Target: Na(+)-translocating NADH-quinone reductase subunit F from Flavobacteriales (the sequence may be one domain of it): MEPLSQQDLHHLAMNHVGKELEKQGFEFIAINSQLKKHPQFVCVDKPTNTLHFVMVQAVTYPDNPADYDVLFMETFINHAKGKKAKVLFAGVGFANAEDFEKPILKNQDYILHYEGIKEIL
Starting binder, a nanobody, numbered like the target by simple position along the chain shown: QVQLVESGGSLVQPGGSLRLSCAASGRTFILKKMGWFRQAPGKEREFVAAINWKGGSTNYADSAKGRFTLSRDNTKNTVYLQMNSLKPDDTAVYYCAATWVDSLISSEDGYFYWGQGTQVTVSS

In silico complex, binder last:
């Protein structure tokens, strides 16, 4: 069985975060699903019609899904300010369900750790 | 933000043919692929076929190859599954699925939007 690629993990994370964004009432304007294409979601908060850029990160154990590249995020925040957009971050962690030290395989159960969407501004 | 509606499921005799349709509505511009899964009683849901918007490429499960053809209407957000030479083993609820990611073709985890399903019964 083949291991899940980083692109595969990125897509799983986007599916998870996208479900939460939709549940919270965001309307999608654009979606960038390819690895290293940012932001992953451009959406609006329907009540306020406020533009949001959503950065999604997928990591595997033992990396912390909450730890993002601070320098890149700072550059991105400056870009978002120019567009009068809010910035949201969602980190998603993955682990092999049977042995945290092994890679996650295709068509195998995995553990997903997710603490929700964070406002970075 | 996308709704999927299947149609065309019915009762057919072995060796018969059936065409399923799946119509997408809503914010369909976000979609990058659509496909079909099926679930027979007492079994896990399994991949049948999918079509990718980029290049129009199709993928089929081994059980579908040579008998089923997936196509897309370029002017509509609709895909069709033409099923020929149907067997009793093809009896299942067929689900349409769609998503904004272009990998994980044969995995349920690769699809975000799901229809309610249409029943196909192949009985002699």
């Amino acid at each position: 069985m083949e291991p899940l690629s980083q692109q595969d993990l990125h897509h799983l994370a986007m599916n998870h975060v996208g479900k939460e964004l939709e549940k919270q009432g965001f309307e999608f304007i654009a979606i960038n699903s390819q690895l290293k294409k940012h932001p992953q979601f451009v959406c609006v908060d329907k009540p306020t019609n406020t533009l949001h850029f959503v950065m999604v990160q997928a990591v595997t154990y033992p990396d912390n899904p909450a730890d993002y590249d601070v320098l890149f995020m700072e550059t991105f925040i400056n870009h978002a300010k120019g567009k009068k957009a809010k910035v949201l971050f969602a980190g998603v962690g993955f682990a092999n369900a049977e042995d945290f030290e092994k890679p996650i395989l295709k068509n195998q159960d995995y553990i997903l750790h997710y603490e929700g969407i964070k406002e970075i501004l | 933000q996308v709704q999927l509606v299947e149609s065309g499921g019915s009762l057919v005799q072995p060796g018969g043919s059936l065409r399923l349709s799946c119509a997408a509505s809503g914010r369909t511009f976000i979609l990058k692929k659509m496909g079909w899964f099926r679930q027979a009683p007492g079994k896990e849901r399994e991949f049948v076929a999918a079509i990718n918007w980029k290049g129009g490429s199709t993928n089929y499960a081994d059980s579908a190859k040579g008998r089923f053809t997936l196509s897309r209407d370029n002017t509509k957000n609709t895909v069709y599954l033409q099923m020929n030479s149907l067997k009793p083993d093809d009896t299942a609820v067929y689900y349409c699925a769609a998503t904004w990611v272009d990998s994980l073709i044969s995995s349920e985890d690769g699809y975000f939007y799901w229809g309610q399903g249409t029943q196909v019964t192949v009985s002699s």

The structures described here are computed models, and whether each change helped or hurt binding was likewise predicted by computation, with no measurement to confirm it.

The first design changed F to D at position 112, in CDR3, the binder's longest loop. In the template, the F112 ring packed against N15, G18, K19 and E22 on the target. Predicted binding was reduced, so F112 stayed. The model gave no reliable picture of the new contacts. A likely reason is charge: aspartate would bring a negative group close to the target's E22, even if K19 offset part of the cost.

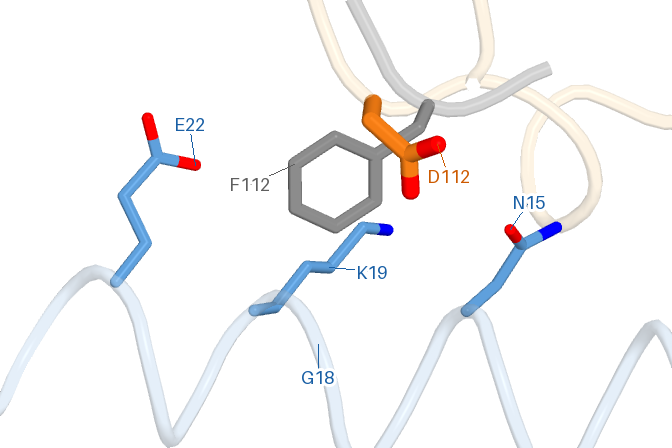
Close-up of F to D at position 112, with the old side chain in gray, the new one in orange and target residues N15, G18, K19 and E22 in blue. Each close-up shows one of several predicted models, with close polar atoms joined by dashes; the text counts only contacts that most of the models share.

Next came L to I at position 104, also in CDR3. The leucine rested against D8 and L12 of the target. In silico, this design underperformed the template, which was kept. Where the isoleucine would settle could not be modelled with confidence. Both side chains are greasy and equal in size, differing only in shape, so the contacts leave the drop unexplained.

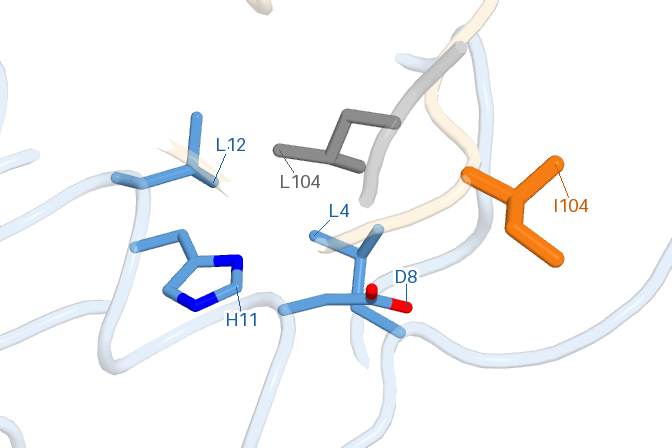
Close-up of L to I at position 104, laid onto the earlier design's pose, with target residues L4, D8, H11 and L12.

The same position then received a charged residue: L to D at position 104, again replacing the side chain that packed on D8 and L12. Predicted binding was essentially unchanged, and the template was not altered. D104 made only a slight contact with the target's K106. Its neighbor I105 now packed on D8 and L12, while S103 gave up hydrogen bonds to D8 and H11 and packed on H11 instead. Perhaps I105 made up for the lost leucine packing.

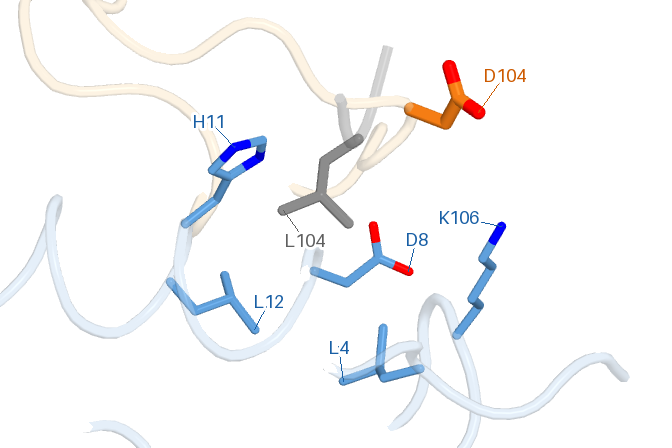
Close-up of L to D at position 104, with target residues L4, D8, H11, L12 and K106.

The following design put F in place of D at position 109. In the template, the backbone of D109 hydrogen-bonded to the target's N15; its side chain had no listed contact. The result was a poorer predicted binder, and D109 remained. No trustworthy set of contacts came out of the model for F109. A backbone bond does not strictly depend on the side chain, so the trouble may have been the bulk of the phenylalanine ring.

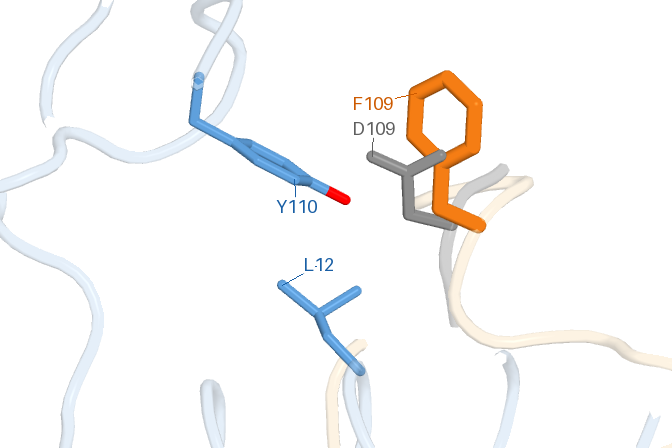
Close-up of D to F at position 109, with target residues L12 and Y110.

Position 112 was then revisited with F to T, replacing the same ring that packed on N15, G18, K19 and E22. This design outperformed the template in silico, and T112 was carried forward. Threonine touched only N15 and K19. Nearby, V101 gained packing on S33, S103 packed on H11 but lost its hydrogen bond to D8, and I105 took over from L104 on L12. Threonine is small and uncharged, which may have let the loop settle differently without placing a negative charge near E22.

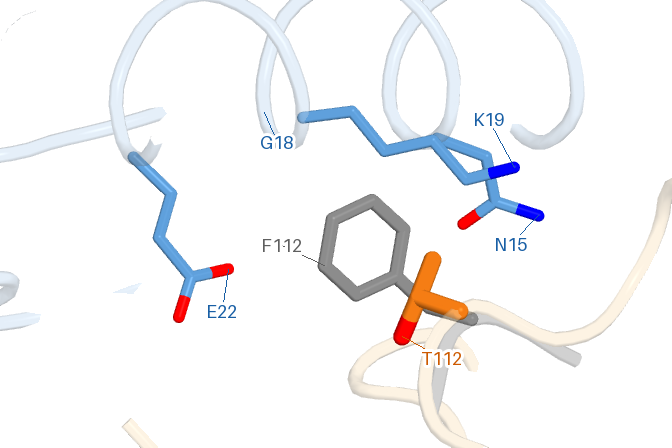
Close-up of F to T at position 112, with target residues N15, G18, K19 and E22.

At the start of the same loop, T was replaced by G at position 99. The threonine had been hydrogen-bonded to N15 of the target. Computed binding went down by a large margin, and T99 was retained. The new contacts could not be modelled reliably. Glycine has no side chain with which to make a hydrogen bond, so losing the one to N15 probably contributed.

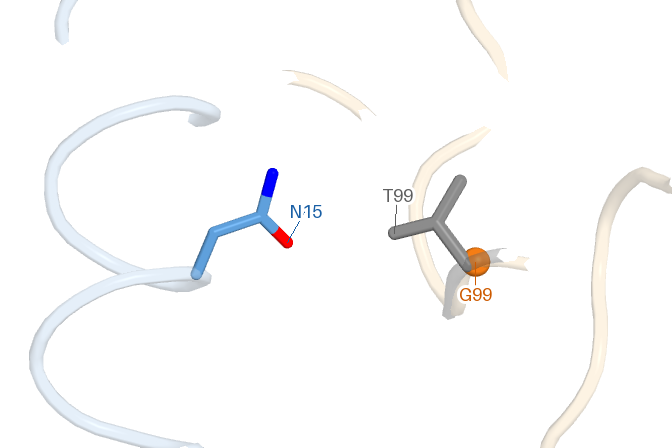
Close-up of T to G at position 99, with target residue N15.

A glycine was the residue replaced in the next design: G to I at position 110. G110 had met the target only through its backbone, in a hydrogen bond to N15. The predicted effect was positive, and I110 joined T112 in the template. The isoleucine packed on the target's L12, while T112 exchanged its packing on N15 for a hydrogen bond to the same residue. The gain probably reflects a greasy side chain finding a greasy partner where there had been none.

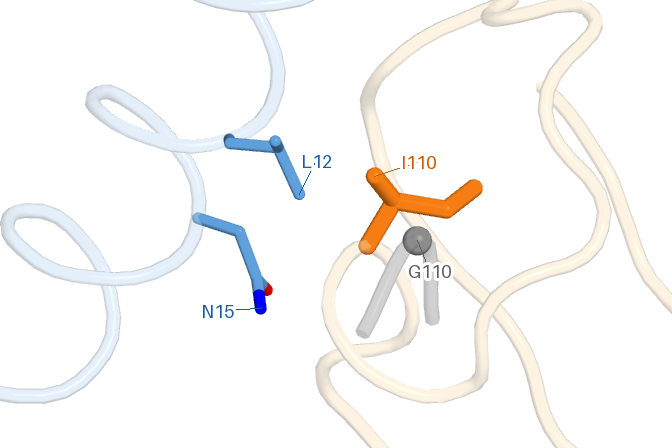
Close-up of G to I at position 110, with target residues L12 and N15.

The replacement after that was V to F at position 101, where the valine packed on H11 and S33. Computed binding went up strongly, and F101 entered the template. The ring kept both old contacts and added M14 and N15, at the price of S103's packing on H11. The simplest reading is size: phenylalanine is much larger than valine and covered more of the target's helix.

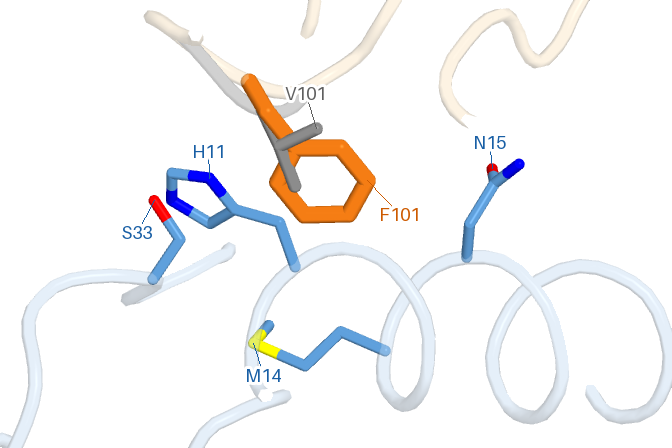
Close-up of V to F at position 101, with target residues H11, M14, N15 and S33.

Next, I was changed to L at position 105, where the isoleucine packed on D8 alone. This was a better predicted binder than the template, so L105 was adopted. Leucine still packed on D8 and now also reached L4 and K106. The two side chains are the same size, so the benefit likely came from leucine's different shape, which allowed wider contact.

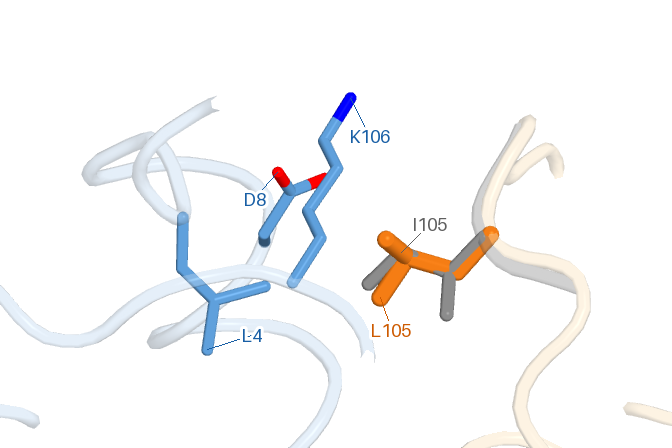
Close-up of I to L at position 105, with target residues L4, D8 and K106.

With F101 in place, the next design tried F to Y at position 101. The phenylalanine packed on H11, M14, N15 and S33. In silico, the new design underperformed badly, and F101 stayed. Tyrosine packed on H11, N15 and S33 and gained a hydrogen bond to the backbone of H11, but it no longer packed on M14. Around it, W100 lost N15 and I110 lost H11, while Q1 gained E27. Tyrosine adds a polar hydroxyl to the ring, and that group may have sat poorly beside the greasy M14.

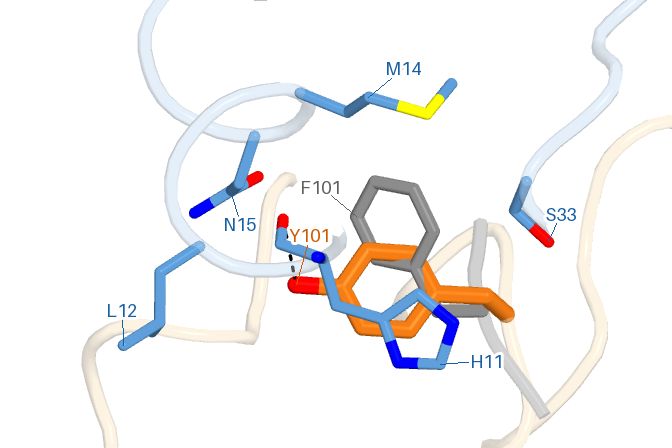
Close-up of F to Y at position 101, with target residues H11, L12, M14, N15 and S33.

An aliphatic side chain followed at the same place: F to I at position 101, set against the same four contacts of the phenylalanine. Predicted binding was again greatly reduced, and the template held. Isoleucine packed only on H11 and N15. W100 picked up M14 and S103 picked up H11, but L105 lost L4, I110 lost H11 and T112 lost K19. Isoleucine is greasy but smaller than phenylalanine, and it probably left part of this surface uncovered.

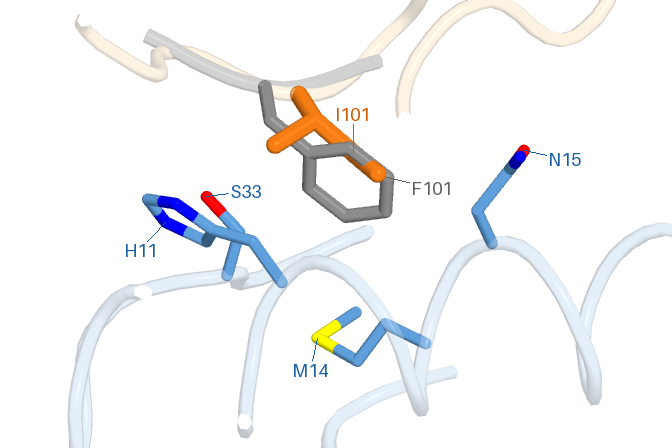
Close-up of F to I at position 101, with target residues H11, M14, N15 and S33.

The next replacement moved to CDR1, with F to Y at position 29. In the template, this phenylalanine made only marginal contact with F28 and I29 of the target. The predicted effect was neutral, and F29 was kept. Tyrosine was just as marginal, grazing F28 alone. A side chain with so little contact probably has little to lose.

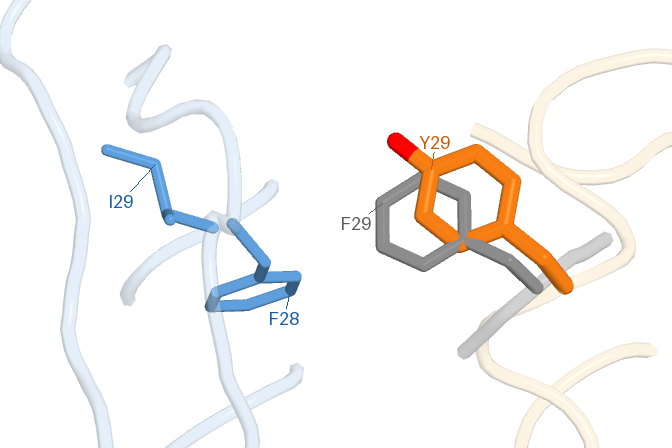
Close-up of F to Y at position 29, with target residues F28 and I29.

Back in CDR3, W was replaced by Y at position 100. The tryptophan packed on N15, G18, F28, I31 and F41. Computed binding came out about level with the template, which kept its tryptophan. Tyrosine held on to F28, I31 and F41 but lost N15 and G18, and Q1 gained packing on E27. Both residues are aromatic, and keeping the contact with the greasy trio may have been enough.

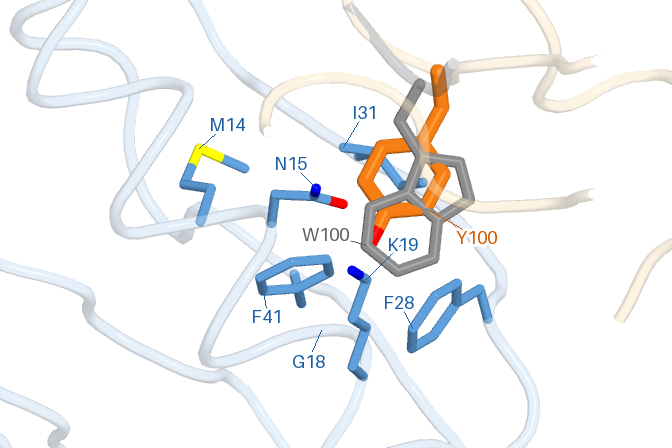
Close-up of W to Y at position 100, with target residues M14, N15, G18, K19, F28, I31 and F41.

The following design returned position 110 from I to G, now with F101 and L105 present. The isoleucine packed on H11 and L12. This was a far poorer predicted binder, and I110 remained. Glycine scarcely met L12. S103 gained packing on H11, but L105 lost both L4 and K106. Removing the side chain took away its greasy contact, and the neighboring loss suggests that I110 may also help hold L105 in place.

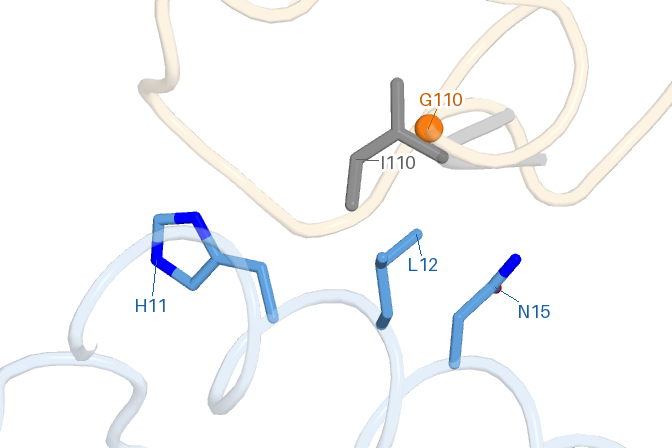
Close-up of I to G at position 110, with target residues H11, L12 and N15.

Position 105 was then changed from L to V, in place of the leucine that packed on L4, D8 and K106. Predicted binding was reduced, and L105 stayed. Valine kept no lasting contact with the target. L104 turned to D8 and L12, and S103 hydrogen-bonded to H11, while the backbone bond from the binder's Y111 to N15 disappeared. Valine is smaller than leucine and probably could not reach the same surface.

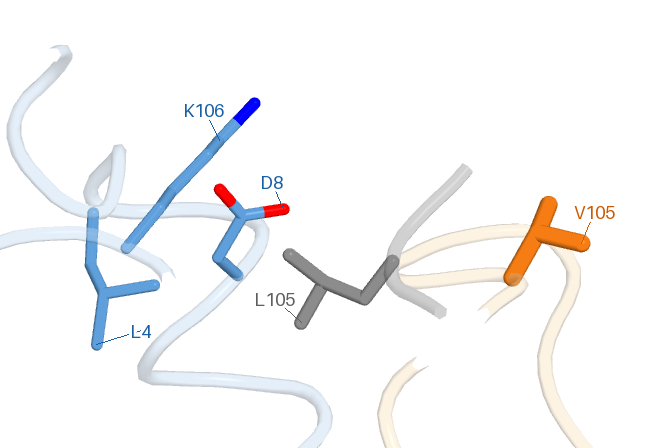
Close-up of L to V at position 105, with target residues L4, D8 and K106.

Position 101 came up once more, with F to S replacing the ring that packed on H11, M14, N15 and S33. The predicted effect was strongly negative, and F101 was retained. Serine packed on H11 and hydrogen-bonded to it, but reached nothing else. Q1 gained E27 and S103 gained H11, while I110 lost H11. One hydrogen bond from a small polar side chain seems a poor exchange for a broad greasy contact.

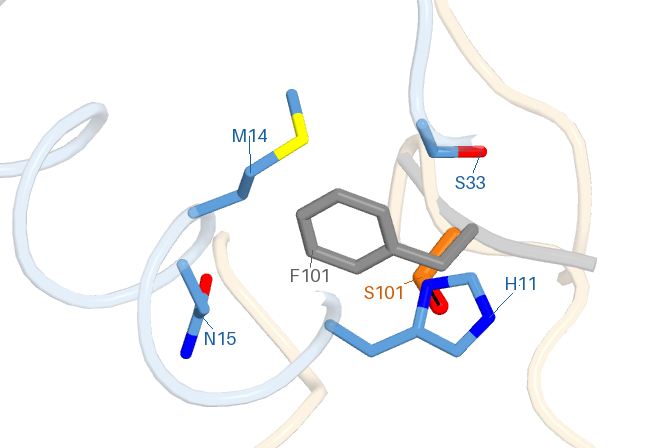
Close-up of F to S at position 101, with target residues H11, M14, N15 and S33.

The next design reversed a charge in CDR1, with R to D at position 27. The arginine packed on the target's E27, formed a salt bridge with it and hydrogen-bonded to the backbone of F28. Predicted binding was nonetheless about unchanged, and the template kept R27. The aspartate had no lasting contact with the target. Losing a salt bridge would ordinarily be expected to cost something, and the contacts do not explain why it did not here.

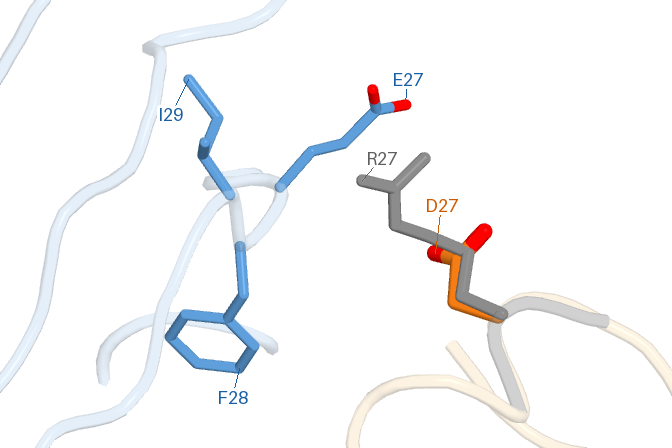
Close-up of R to D at position 27, with target residues E27, F28 and I29.

That was the last replacement. The best design overall was the template as it stood after I105 became L, carrying F101, L105, I110 and T112. It was a far better predicted binder than the starting nanobody: QVQLVESGGSLVQPGGSLRLSCAASGRTFILKKMGWFRQAPGKEREFVAAINWKGGSTNYADSAKGRFTLSRDNTKNTVYLQMNSLKPDDTAVYYCAATWFDSLLSSEDIYTYWGQGTQVTVSS

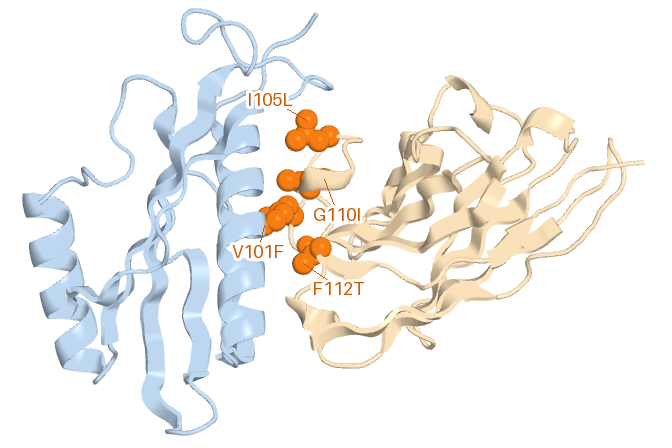
The whole final complex, with the target in pale blue, the binder in pale orange and the side chains that differ from the start shown as orange spheres.

What does this target want from a binder? The predictions favor a CDR3 that lays greasy side chains along the helix residues H11, L12 and M14. Position 101 mattered most clearly: phenylalanine was favored over valine, isoleucine, tyrosine and serine, and it alone packed on M14. Position 105 favored leucine over isoleucine and valine. Position 110 favored isoleucine over glycine in two different templates, though nothing else was tried there.

Around N15, the predictions favor modest polar groups. Threonine did well at 112, where phenylalanine was poorer and aspartate poorer still, so a negative charge near E22 is best avoided. T99 is worth keeping, at least in preference to glycine, and phenylalanine is best avoided at 109. Position 100 appears to need an aromatic residue that covers F28, I31 and F41, but only tryptophan and tyrosine were compared.

Other positions gave less guidance. Changes at 27 and 29 made little predicted difference, and 104 accepted aspartate but not isoleucine, for no clear reason. Q1 and Y113 touched the target in the final model but were never varied, so their importance remains open.